The target was a bacterial four helix bundle protein with this sequence: MNDELKTNQHSALSTQSSAKPQVSAELKITDRSFSFSVRVVKLCQFLENKDRVSKTLANQLLRSGTSIGANIEEAQAGQSKADFIAKMSIARKEARETHYWLRLLKESEIVSEAQLSEVINEADEIIRILTAIVKTSQTRNSNAR

The starting antibody Fv, numbered sequentially along each chain, was: VH: EVQLVQSGAEVKKPGASVKVSCKASGYTFTNKIMYWVRQAPGQGLEWIGEIWTDGTYSNFNEKFKSRATLTVDTSTSTAYLELSSLRSEDTAVYYCARGSRNGYWGQGTLVTVSS VL: DIQMTQSPSSLSASVGDRVTITCKASQNINNSLAWFQQKPGKAPKGLIRSASTLFSGVPSRFSGSGSGTDFTLTISSLQPEDFATYYCQQSYSFPLTFGQGTKVEIK

Predicted structure:
């Protein structure tokens, strides 16, 4: 399971139902971004009792990290292809910002690299997925132009 | 100048405990990561664990988890490793190191465990 | 645990030679790889972090490359003071692990 934030060994982004097929091969971006948001919340909870710099960075991380999933959910409710692309593009922007804050926490020695590597990798994967979704939606209609 | 100055060599009997100190200077001690590594004679390096220097978080190599304790004293800018239930295979030089970003290591503390 | 395997275990080279040491991780560690130098009787000294970033004060003849699972430390022109053992270390996941070391001997 992911520890995976290493805040106290029992941080539960755990293996509980992780192995069951409903998430195995086709983890949807909506589920993936929601799980990512939970990991961000837990990391920010770890940081909330630290010094003022850590708390300030945690607030920025919390806003951007949870906005990813919120915009993806809004995109599913959109009424047009243009609205879908717009919401997914916002989600990607928020994912890039979130990736920046996570790298900043790592580089500033506020949180160890081993505590952050899995969530940084997941942010990068979400950016790649959203980039592909936006690109496909922009370059293709139902008829490839 | 960043310095990590460790306590002197120790000779212990099996079953005893040892507490190694690591005093930091030349940088802001709190809100940093300090990790501990050991090196048995003629051997490579082995990570023991790490501690956030405000004392709120630590993590250990599972091999040491039941016997190792990491603490800090922020008033003296000093980190401590305590290893209990010592065995002859715990004979090693013990190093403190400030996180991987800066590459600073203490001079090492030889702990010899012999009957 | 992520295993770190260095090659070669030891090598002999002349002053001025280009020396290459490799480190292979048992799984992807992105760029979370550091290199350390240890001279006999001394503490390790950081050379490179994040696979390719030199620590302050490290001579430019040292360079690092690689990502994922395969990493390389290069000394472009070996100097007498480079006689040492070199270790790679991953910081991608707990427990942090080191390679077994590569001893560089001057002919």
């Amino acid at each position: 399971m992911n520890d995976e934030l290493k805040t106290n060994q029992h941080s539960a982004l755990s293996t509980q139902s992780s192995a069951k097929p409903q998430v195995s091969a086709e983890l949807k971006i909506t589920d993936r971004s929601f799980s990512f948001s939970v990991r961000v919340v837990k990391l920010c909870q770890f940081l909330e009792n630290k010094d003022r710099v850590s708390k300030t960075l945690a607030n920025q991380l919390l806003r951007s990290g949870t906005s990813i999933g919120a915009n993806i959910e809004e995109a599913q409710a959109g009424q047009s292809k243009a609205d879908f692309i717009a919401k997914m593009s916002i989600a990607r922007k928020e994912a890039r910002e979130t990736h920046y804050w996570l790298r900043l926490l790592k580089e500033s020695e506020i949180v160890s690299e081993a505590q952050l590597s899995e969530v940084i990798n997941e942010a990068d994967e979400i950016i790649r997925i959203l980039t592909a979704i936006v690109k496909t939606s922009q370059t293709r209609n139902s008829n490839a132009r | 100048e960043v310095q990590l100055v460790q306590s002197g060599a120790e000779v212990k009997k099996p079953g005893a405990s040892v507490k190694v100190s690591c005093k930091a200077s030349g940088y802001t001690f709190t809100n940093k990561i300090m990790y501990w590594v050991r090196q048995a004679p003629g051997q490579g390096l082995e990570w023991i664990g790490e501690i956030w220097t405000d004392g709120t978080y630590s993590n250990f190599n599972e091999k040491f988890k039941s016997r190792a304790t990491l603490t800090v004293d922020t008033s003296t800018s000093t980190a401590y490793l305590e290893l209990s239930s010592l065995r002859s295979e715990d004979t090693a030089v013990y190093y403190c190191a400030r996180g991987s970003r800066n590459g600073y290591w203490g001079q090492g503390t030889l702990v010899t465990v012999s009957s | 645990d992520i295993q770190m395997t260095q090659s070669p275990s030891s090598l002999s080279a002349s002053v001025g030679d280009r020396v290459t040491i490799t480190c292979k991780a048992s799984q992807n560690i992105n760029n979370s790889l550091a290199w350390f130098q240890q001279k006999p009787g001394k503490a390790p000294k950081g050379l490179i972090r994040s696979a390719s970033t030199l620590f302050s004060g490290v001579p430019s003849r040292f360079s690092g490359s690689g990502s994922g699972t395969d990493f390389t430390l290069t000394i472009s022109s070996l100097q007498p003071e480079d006689f040492a053992t070199y270790y790679c270390q991953q910081s991608y996941s707990f427990p942090l692990t080191f390679g077994q070391g590569t001893k560089v001997e001057i002919k």

Every structure and binding outcome here was predicted by computation, and none was measured.

The first design carried heavy T56Q + light Y92D, and predicted affinity fell sharply. In the starting antibody, heavy Thr56 hydrogen-bonded to target Lys50, while light Tyr92 rested against target Ser117 and bonded to it through the backbone. The new complex could not be placed reliably. Trading a ring for a carboxylate near an acidic helix may have hurt, but neither replacement was tested alone.

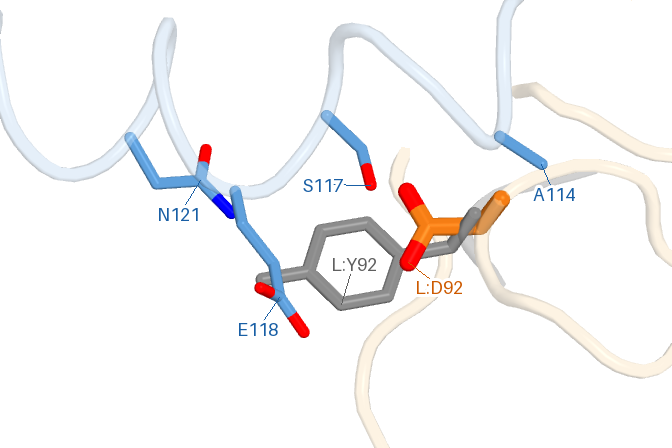
Light Y92D is shown near target Ala114, Ser117, Glu118 and Asn121, with the old side chain gray, the new one orange and the target's residues blue. Dashes in these pictures mark polar contacts in a single prediction; only those that persist from model to model count as bonds in the text.

With heavy N31H + light S32K, predicted affinity also decreased steeply from the start. Heavy Asn31 had hydrogen-bonded to target Asp51, and light Ser32 to target Glu113. A lysine beside a glutamate might have offered a salt bridge, yet no dependable binding mode emerged to show what either new side chain did.

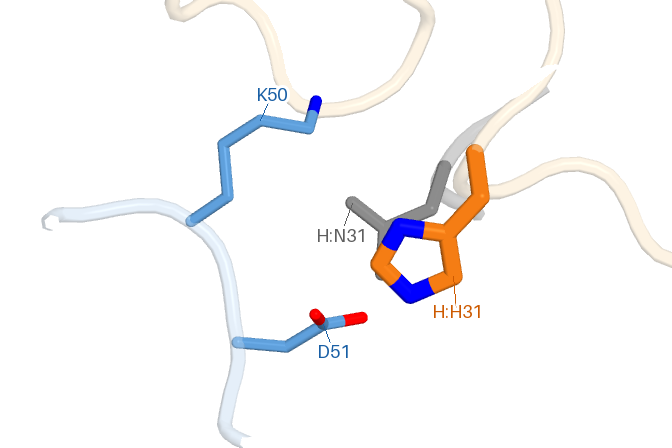
Heavy N31H is shown beside target Lys50 and Asp51.

Heavy T56S + light F94L made predicted affinity fall. Heavy Ser56 kept the hydrogen bond to target Lys50. Light Phe94 had covered target Ala114 and Gln115, whereas leucine reached only Ala114, and the bond from heavy Glu50 to target Ser112 also disappeared. Losing the broad aromatic face seemed the likelier cause.

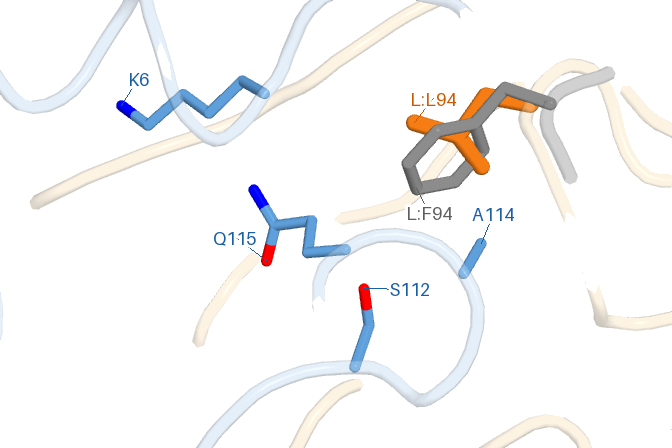
Light F94L is shown with target Ser112, Ala114 and Gln115.

Next came heavy R101T + light Y92H, with a large decrease in predicted affinity. Heavy Arg101, in CDR-H3, had held target Glu107 through a salt bridge and a hydrogen bond to its backbone. Threonine lacked that reach and charge, and histidine changed the light-chain ring lying against target Ser117. The modelled complex was too uncertain to separate these effects.

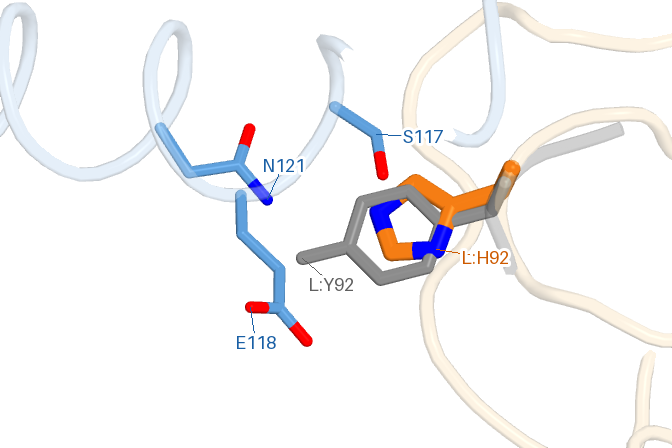
Light Y92H is shown near target Ser117, Glu118 and Asn121.

Light N31L + S91L left predicted affinity about level, so the starting antibody remained the current lead. Light Asn31 had only grazed target Lys106, and leucine there found no lasting partner. Light Leu91 gave up serine's hydrogen bond to target Glu113 but still lay against it and kept the backbone bond to target Ala114. This suggested that the hydroxyl was dispensable.

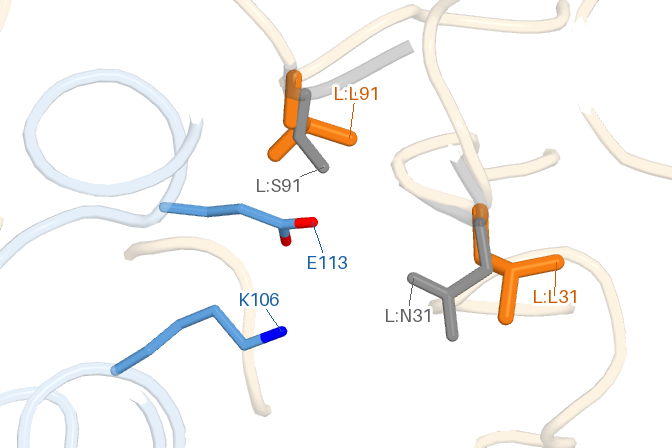
Light N31L + S91L is shown with target Lys106 and Glu113.

With light S32Y + F94Y, predicted affinity rose sharply. In CDR-L1, Ser32 had engaged only target Glu113; tyrosine gave up that hydrogen bond but spread across target Lys106, Glu113 and Ser117. In CDR-L3, Tyr94 kept the ring against target Ala114 and Gln115 and added a hydrogen bond to target Ser112. Wider coverage plausibly helped, since a ring can lie along the carbon stems of charged side chains. Both replacements were carried forward in the current lead.

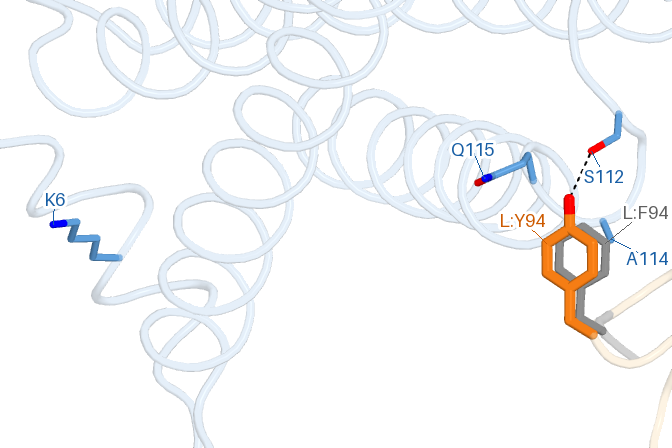
Light F94Y is shown with target Ser112, Ala114 and Gln115.

On that background, heavy T56S + light S91G brought a steep fall in predicted affinity. Heavy Thr56 had by now been only brushing target Phe46 and Lys50, while light Ser91 bonded to target Glu113 and Ala114. No trustworthy pose was found. Glycine may have loosened the loop presenting the backbone to Ala114, although the heavy replacement could have contributed.

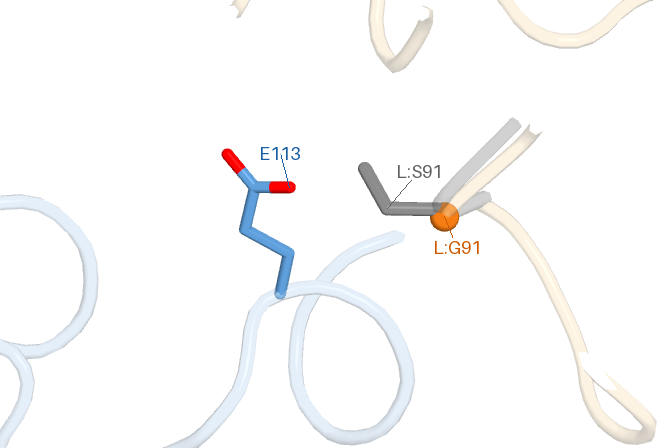
Light S91G is shown beside target Glu113.

Heavy K32Y + Y57F decreased predicted affinity greatly. Heavy Lys32 had leaned on target Glu109, which tyrosine hardly reached, and the salt bridge from heavy Arg98 to that glutamate vanished. Heavy Tyr57 had contacted target Phe46 and hydrogen-bonded to target Gln115; phenylalanine instead met target Asn2 and Lys6. Removing positive charge near Glu109 was a plausible cost, but both sites were disturbed.

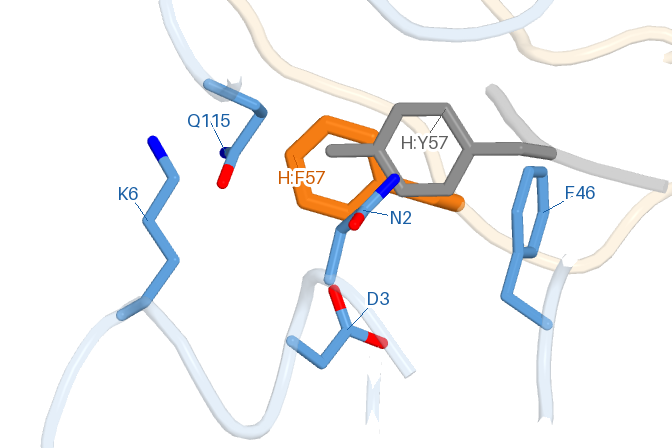
Heavy Y57F is shown with target Asn2, Lys6, Phe46 and Gln115.

For heavy N31S + G99V, predicted affinity fell. Heavy Asn31 had both touched and hydrogen-bonded to target Asp51, and the shorter serine made only glancing contact. Heavy position 99 stayed at the fringe of target Glu109 as either glycine or valine. Heavy Trp52 also shifted from target Ser112 and Gln115 toward Lys50. These losses apparently outweighed a new salt bridge between heavy Lys32 and target Glu109.

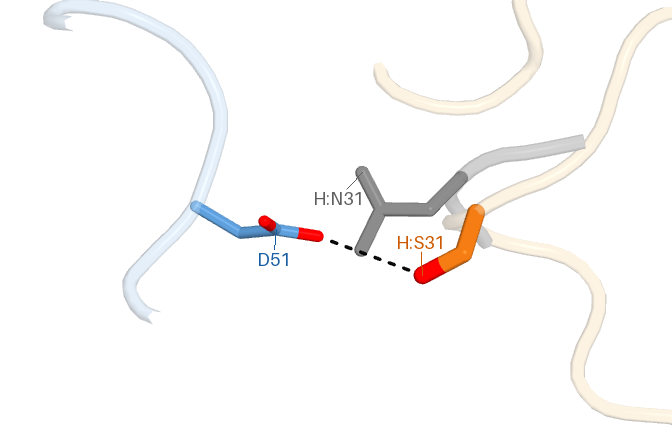
Heavy N31S is shown beside target Asp51, with the old binder laid onto the new pose.

Heavy W52Y + R101H increased predicted affinity. In CDR-H2, Trp52 had lain against target Phe46, Val111, Ser112 and Gln115. Tyrosine still covered the first three and formed hydrogen bonds to the Ser112 backbone and to Gln115, which seemed to suit this partly hydrophobic, partly polar patch. Heavy His101 surrendered arginine's bonds to target Glu107 but stayed against target Glu109 and hydrogen-bonded to it. The pair shared the credit, and this design became the current lead.

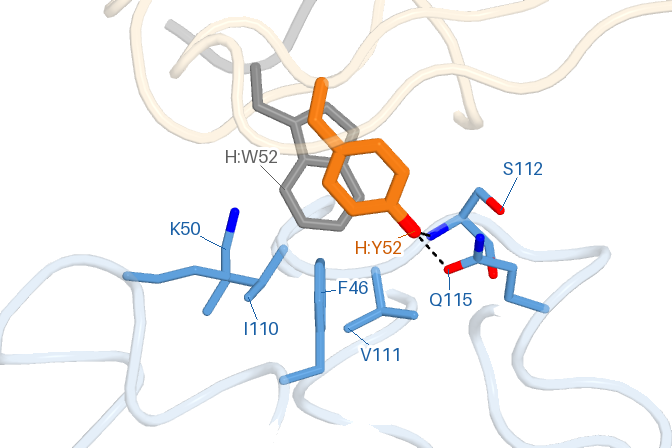
Heavy W52Y is shown among target Phe46, Val111, Ser112 and Gln115.

Light Y32I + S93P followed, and predicted affinity fell a long way. Light Tyr32 had spanned target Lys106, Glu113 and Ser117, while light Ser93 had merely skimmed target Ala114. The antibody no longer settled into a credible position. Branched isoleucine may have been a poor substitute for the flat ring, or proline may have distorted CDR-L3, where both preceding residues bonded to the target through their backbones.

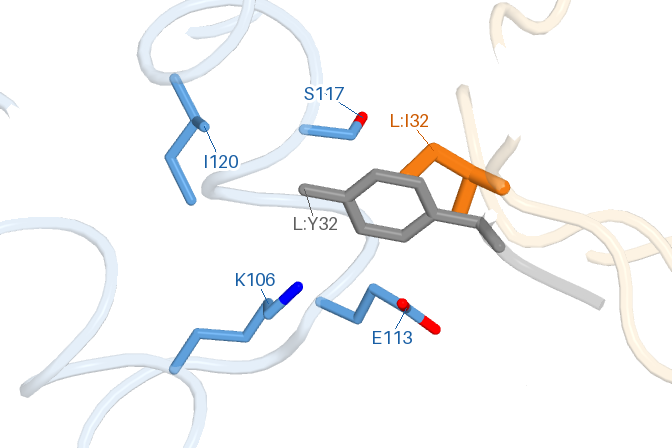
Light Y32I is shown with target Lys106, Glu113, Ser117 and Ile120.

After heavy D54E + light Y32F, predicted affinity was essentially unchanged, and the current lead stayed. Heavy Glu54 preserved aspartate's salt bridge to target Lys50, and light Phe32 covered the same target residues as tyrosine. What mattered appeared to be the negative charge at one site and the ring at the other.

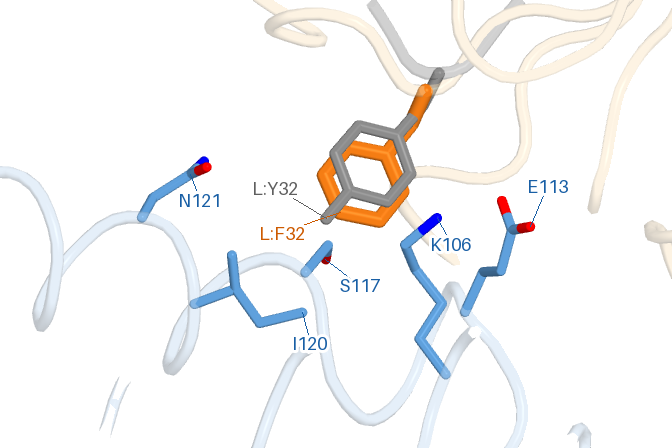
Light Y32F is shown with target Lys106, Glu113 and Ser117.

Light Y32W + Y94N produced a large fall in predicted affinity. Light Trp32 kept tyrosine's contacts and extended to target Leu116, Ile120 and Asn121, hydrogen-bonding to the last. Light Asn94, however, lost the bond to target Ser112 and the contact with Gln115, and scarcely met Ala114. Heavy Tyr57 also left target Phe46 and Gln115. Extra surface at one site evidently did not repay a missing ring at the other, though tryptophan's bulk might itself have shifted the fit.

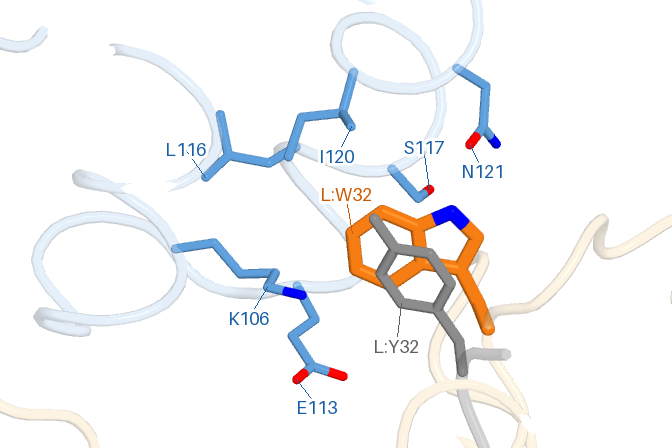
Light Y32W is shown with target Lys106, Glu113, Leu116, Ser117, Ile120 and Asn121.

With heavy Y57F + light Y92T, predicted affinity decreased. Heavy Phe57 stayed against target Phe46 and Gln115. Light Thr92 kept the backbone bond to target Ser117 but exchanged the ring's packing for another hydrogen bond. That packing may have been worth more, although with several contacts gained elsewhere, the structure did not clearly explain the decrease.

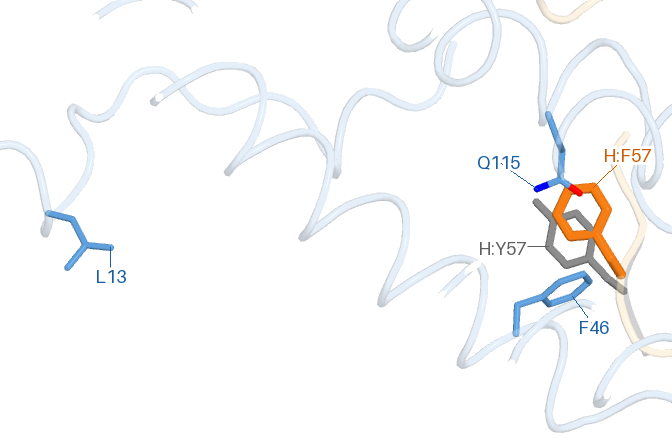
Heavy Y57F is shown with target Leu13, Phe46 and Gln115.

Heavy Y57F + light Y94F held predicted affinity roughly steady and was not carried forward. Heavy Phe57 kept target Phe46 but lost Gln115, while light Phe94 lost the bond to target Ser112 and still covered Ala114 and Gln115. Neither hydroxyl looked essential. By inference, the earlier decreases with heavy Y57F owed more to its partners, and the rise with light S32Y + F94Y owed more to position 32.

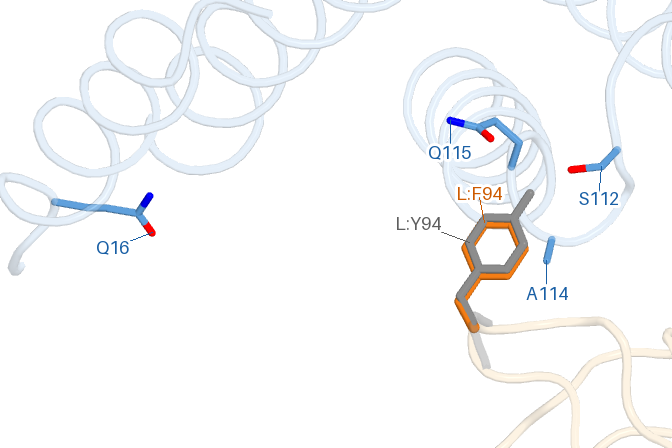
Light Y94F is shown with target Ser112, Ala114 and Gln115.

Heavy Y52S + light S91N led to a fall in predicted affinity. Light Asn91 reproduced serine's contacts with target Glu113 and Ala114. Heavy Ser52 hydrogen-bonded to target Lys50 but abandoned all of tyrosine's contacts with target Phe46, Val111, Ser112 and Gln115. The small side chain probably left that patch poorly filled.

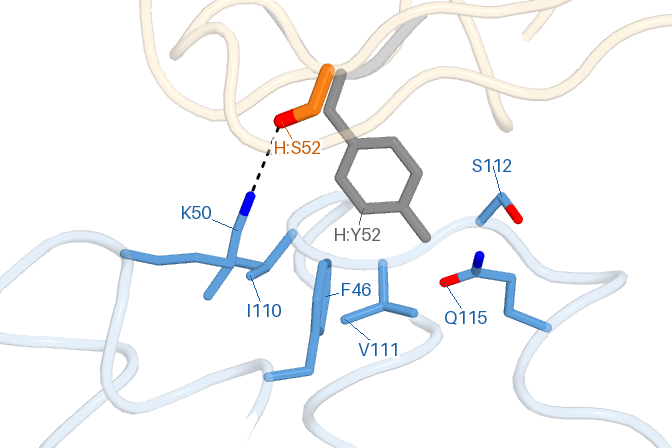
Heavy Y52S is shown among target Phe46, Lys50, Val111, Ser112 and Gln115.

For heavy R98Q + light S91M, predicted affinity decreased. Neutral heavy Gln98 lost the salt bridge to target Glu109, and heavy Lys32 slipped off that residue too. Light Met91 lost the hydrogen bond to target Glu113 but kept the packing and the backbone bond to target Ala114, just as the tolerated leucine had. The missing charge was therefore the likelier cause.

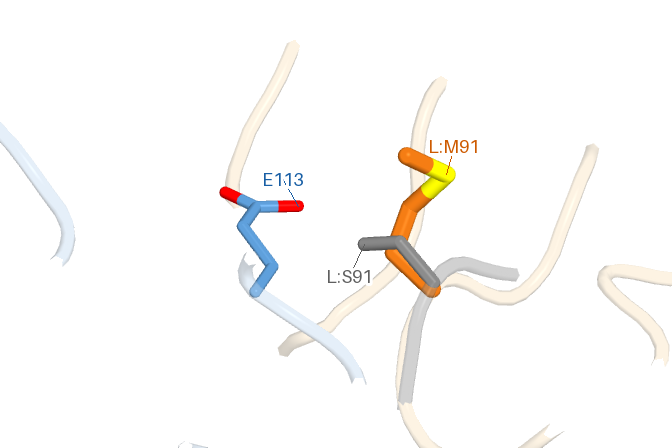
Light S91M is shown beside target Glu113.

The best design overall combined heavy W52Y + R101H with light S32Y + F94Y. Its interface was confidently modelled, and its predicted affinity stood far above that of the start. Its sequence was: VH: EVQLVQSGAEVKKPGASVKVSCKASGYTFTNKIMYWVRQAPGQGLEWIGEIYTDGTYSNFNEKFKSRATLTVDTSTSTAYLELSSLRSEDTAVYYCARGSHNGYWGQGTLVTVSS VL: DIQMTQSPSSLSASVGDRVTITCKASQNINNYLAWFQQKPGKAPKGLIRSASTLFSGVPSRFSGSGSGTDFTLTISSLQPEDFATYYCQQSYSYPLTFGQGTKVEIK

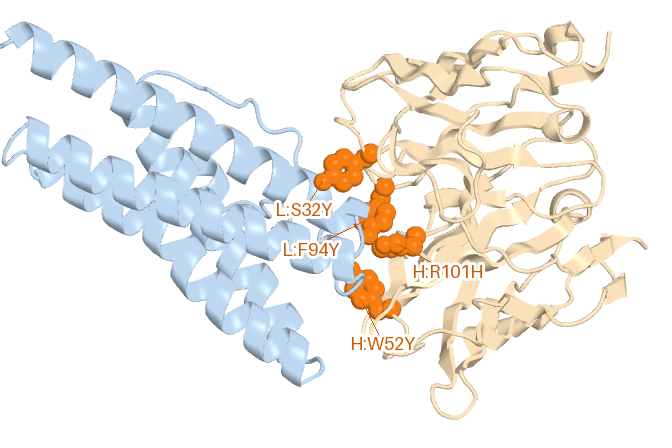
The whole final complex is shown with the target pale blue, the binder pale orange and the side chains that differ from the start as orange spheres.

Against this target, the predictions favored aromatic rings over Phe46 and the stretch from Lys106 to Ser117. Light position 32 did best with tyrosine or phenylalanine across target Lys106, Glu113 and Ser117, and light 94 with either ring over target Ala114 and Gln115. Heavy 52 did best with tyrosine, which combined packing on target Phe46 and Val111 with hydrogen bonds to Ser112 and Gln115. A ring at heavy 57 and tyrosine at light 92 completed the cover.

Around those rings, the predictions favored matched polar partners: heavy Arg98, Lys32 and His101 at target Glu109, an acidic side chain at heavy 54 for target Lys50, and heavy Asn31 for target Asp51. Light 91 seemed to need its backbone bond to target Ala114 more than its hydroxyl.

Because replacements came in pairs, these preferences remained inferences. The predictions ran against designs that exchanged the interface rings for smaller side chains, removed the positive charges at heavy 32 or 98, or put glycine at light 91 or proline at light 93.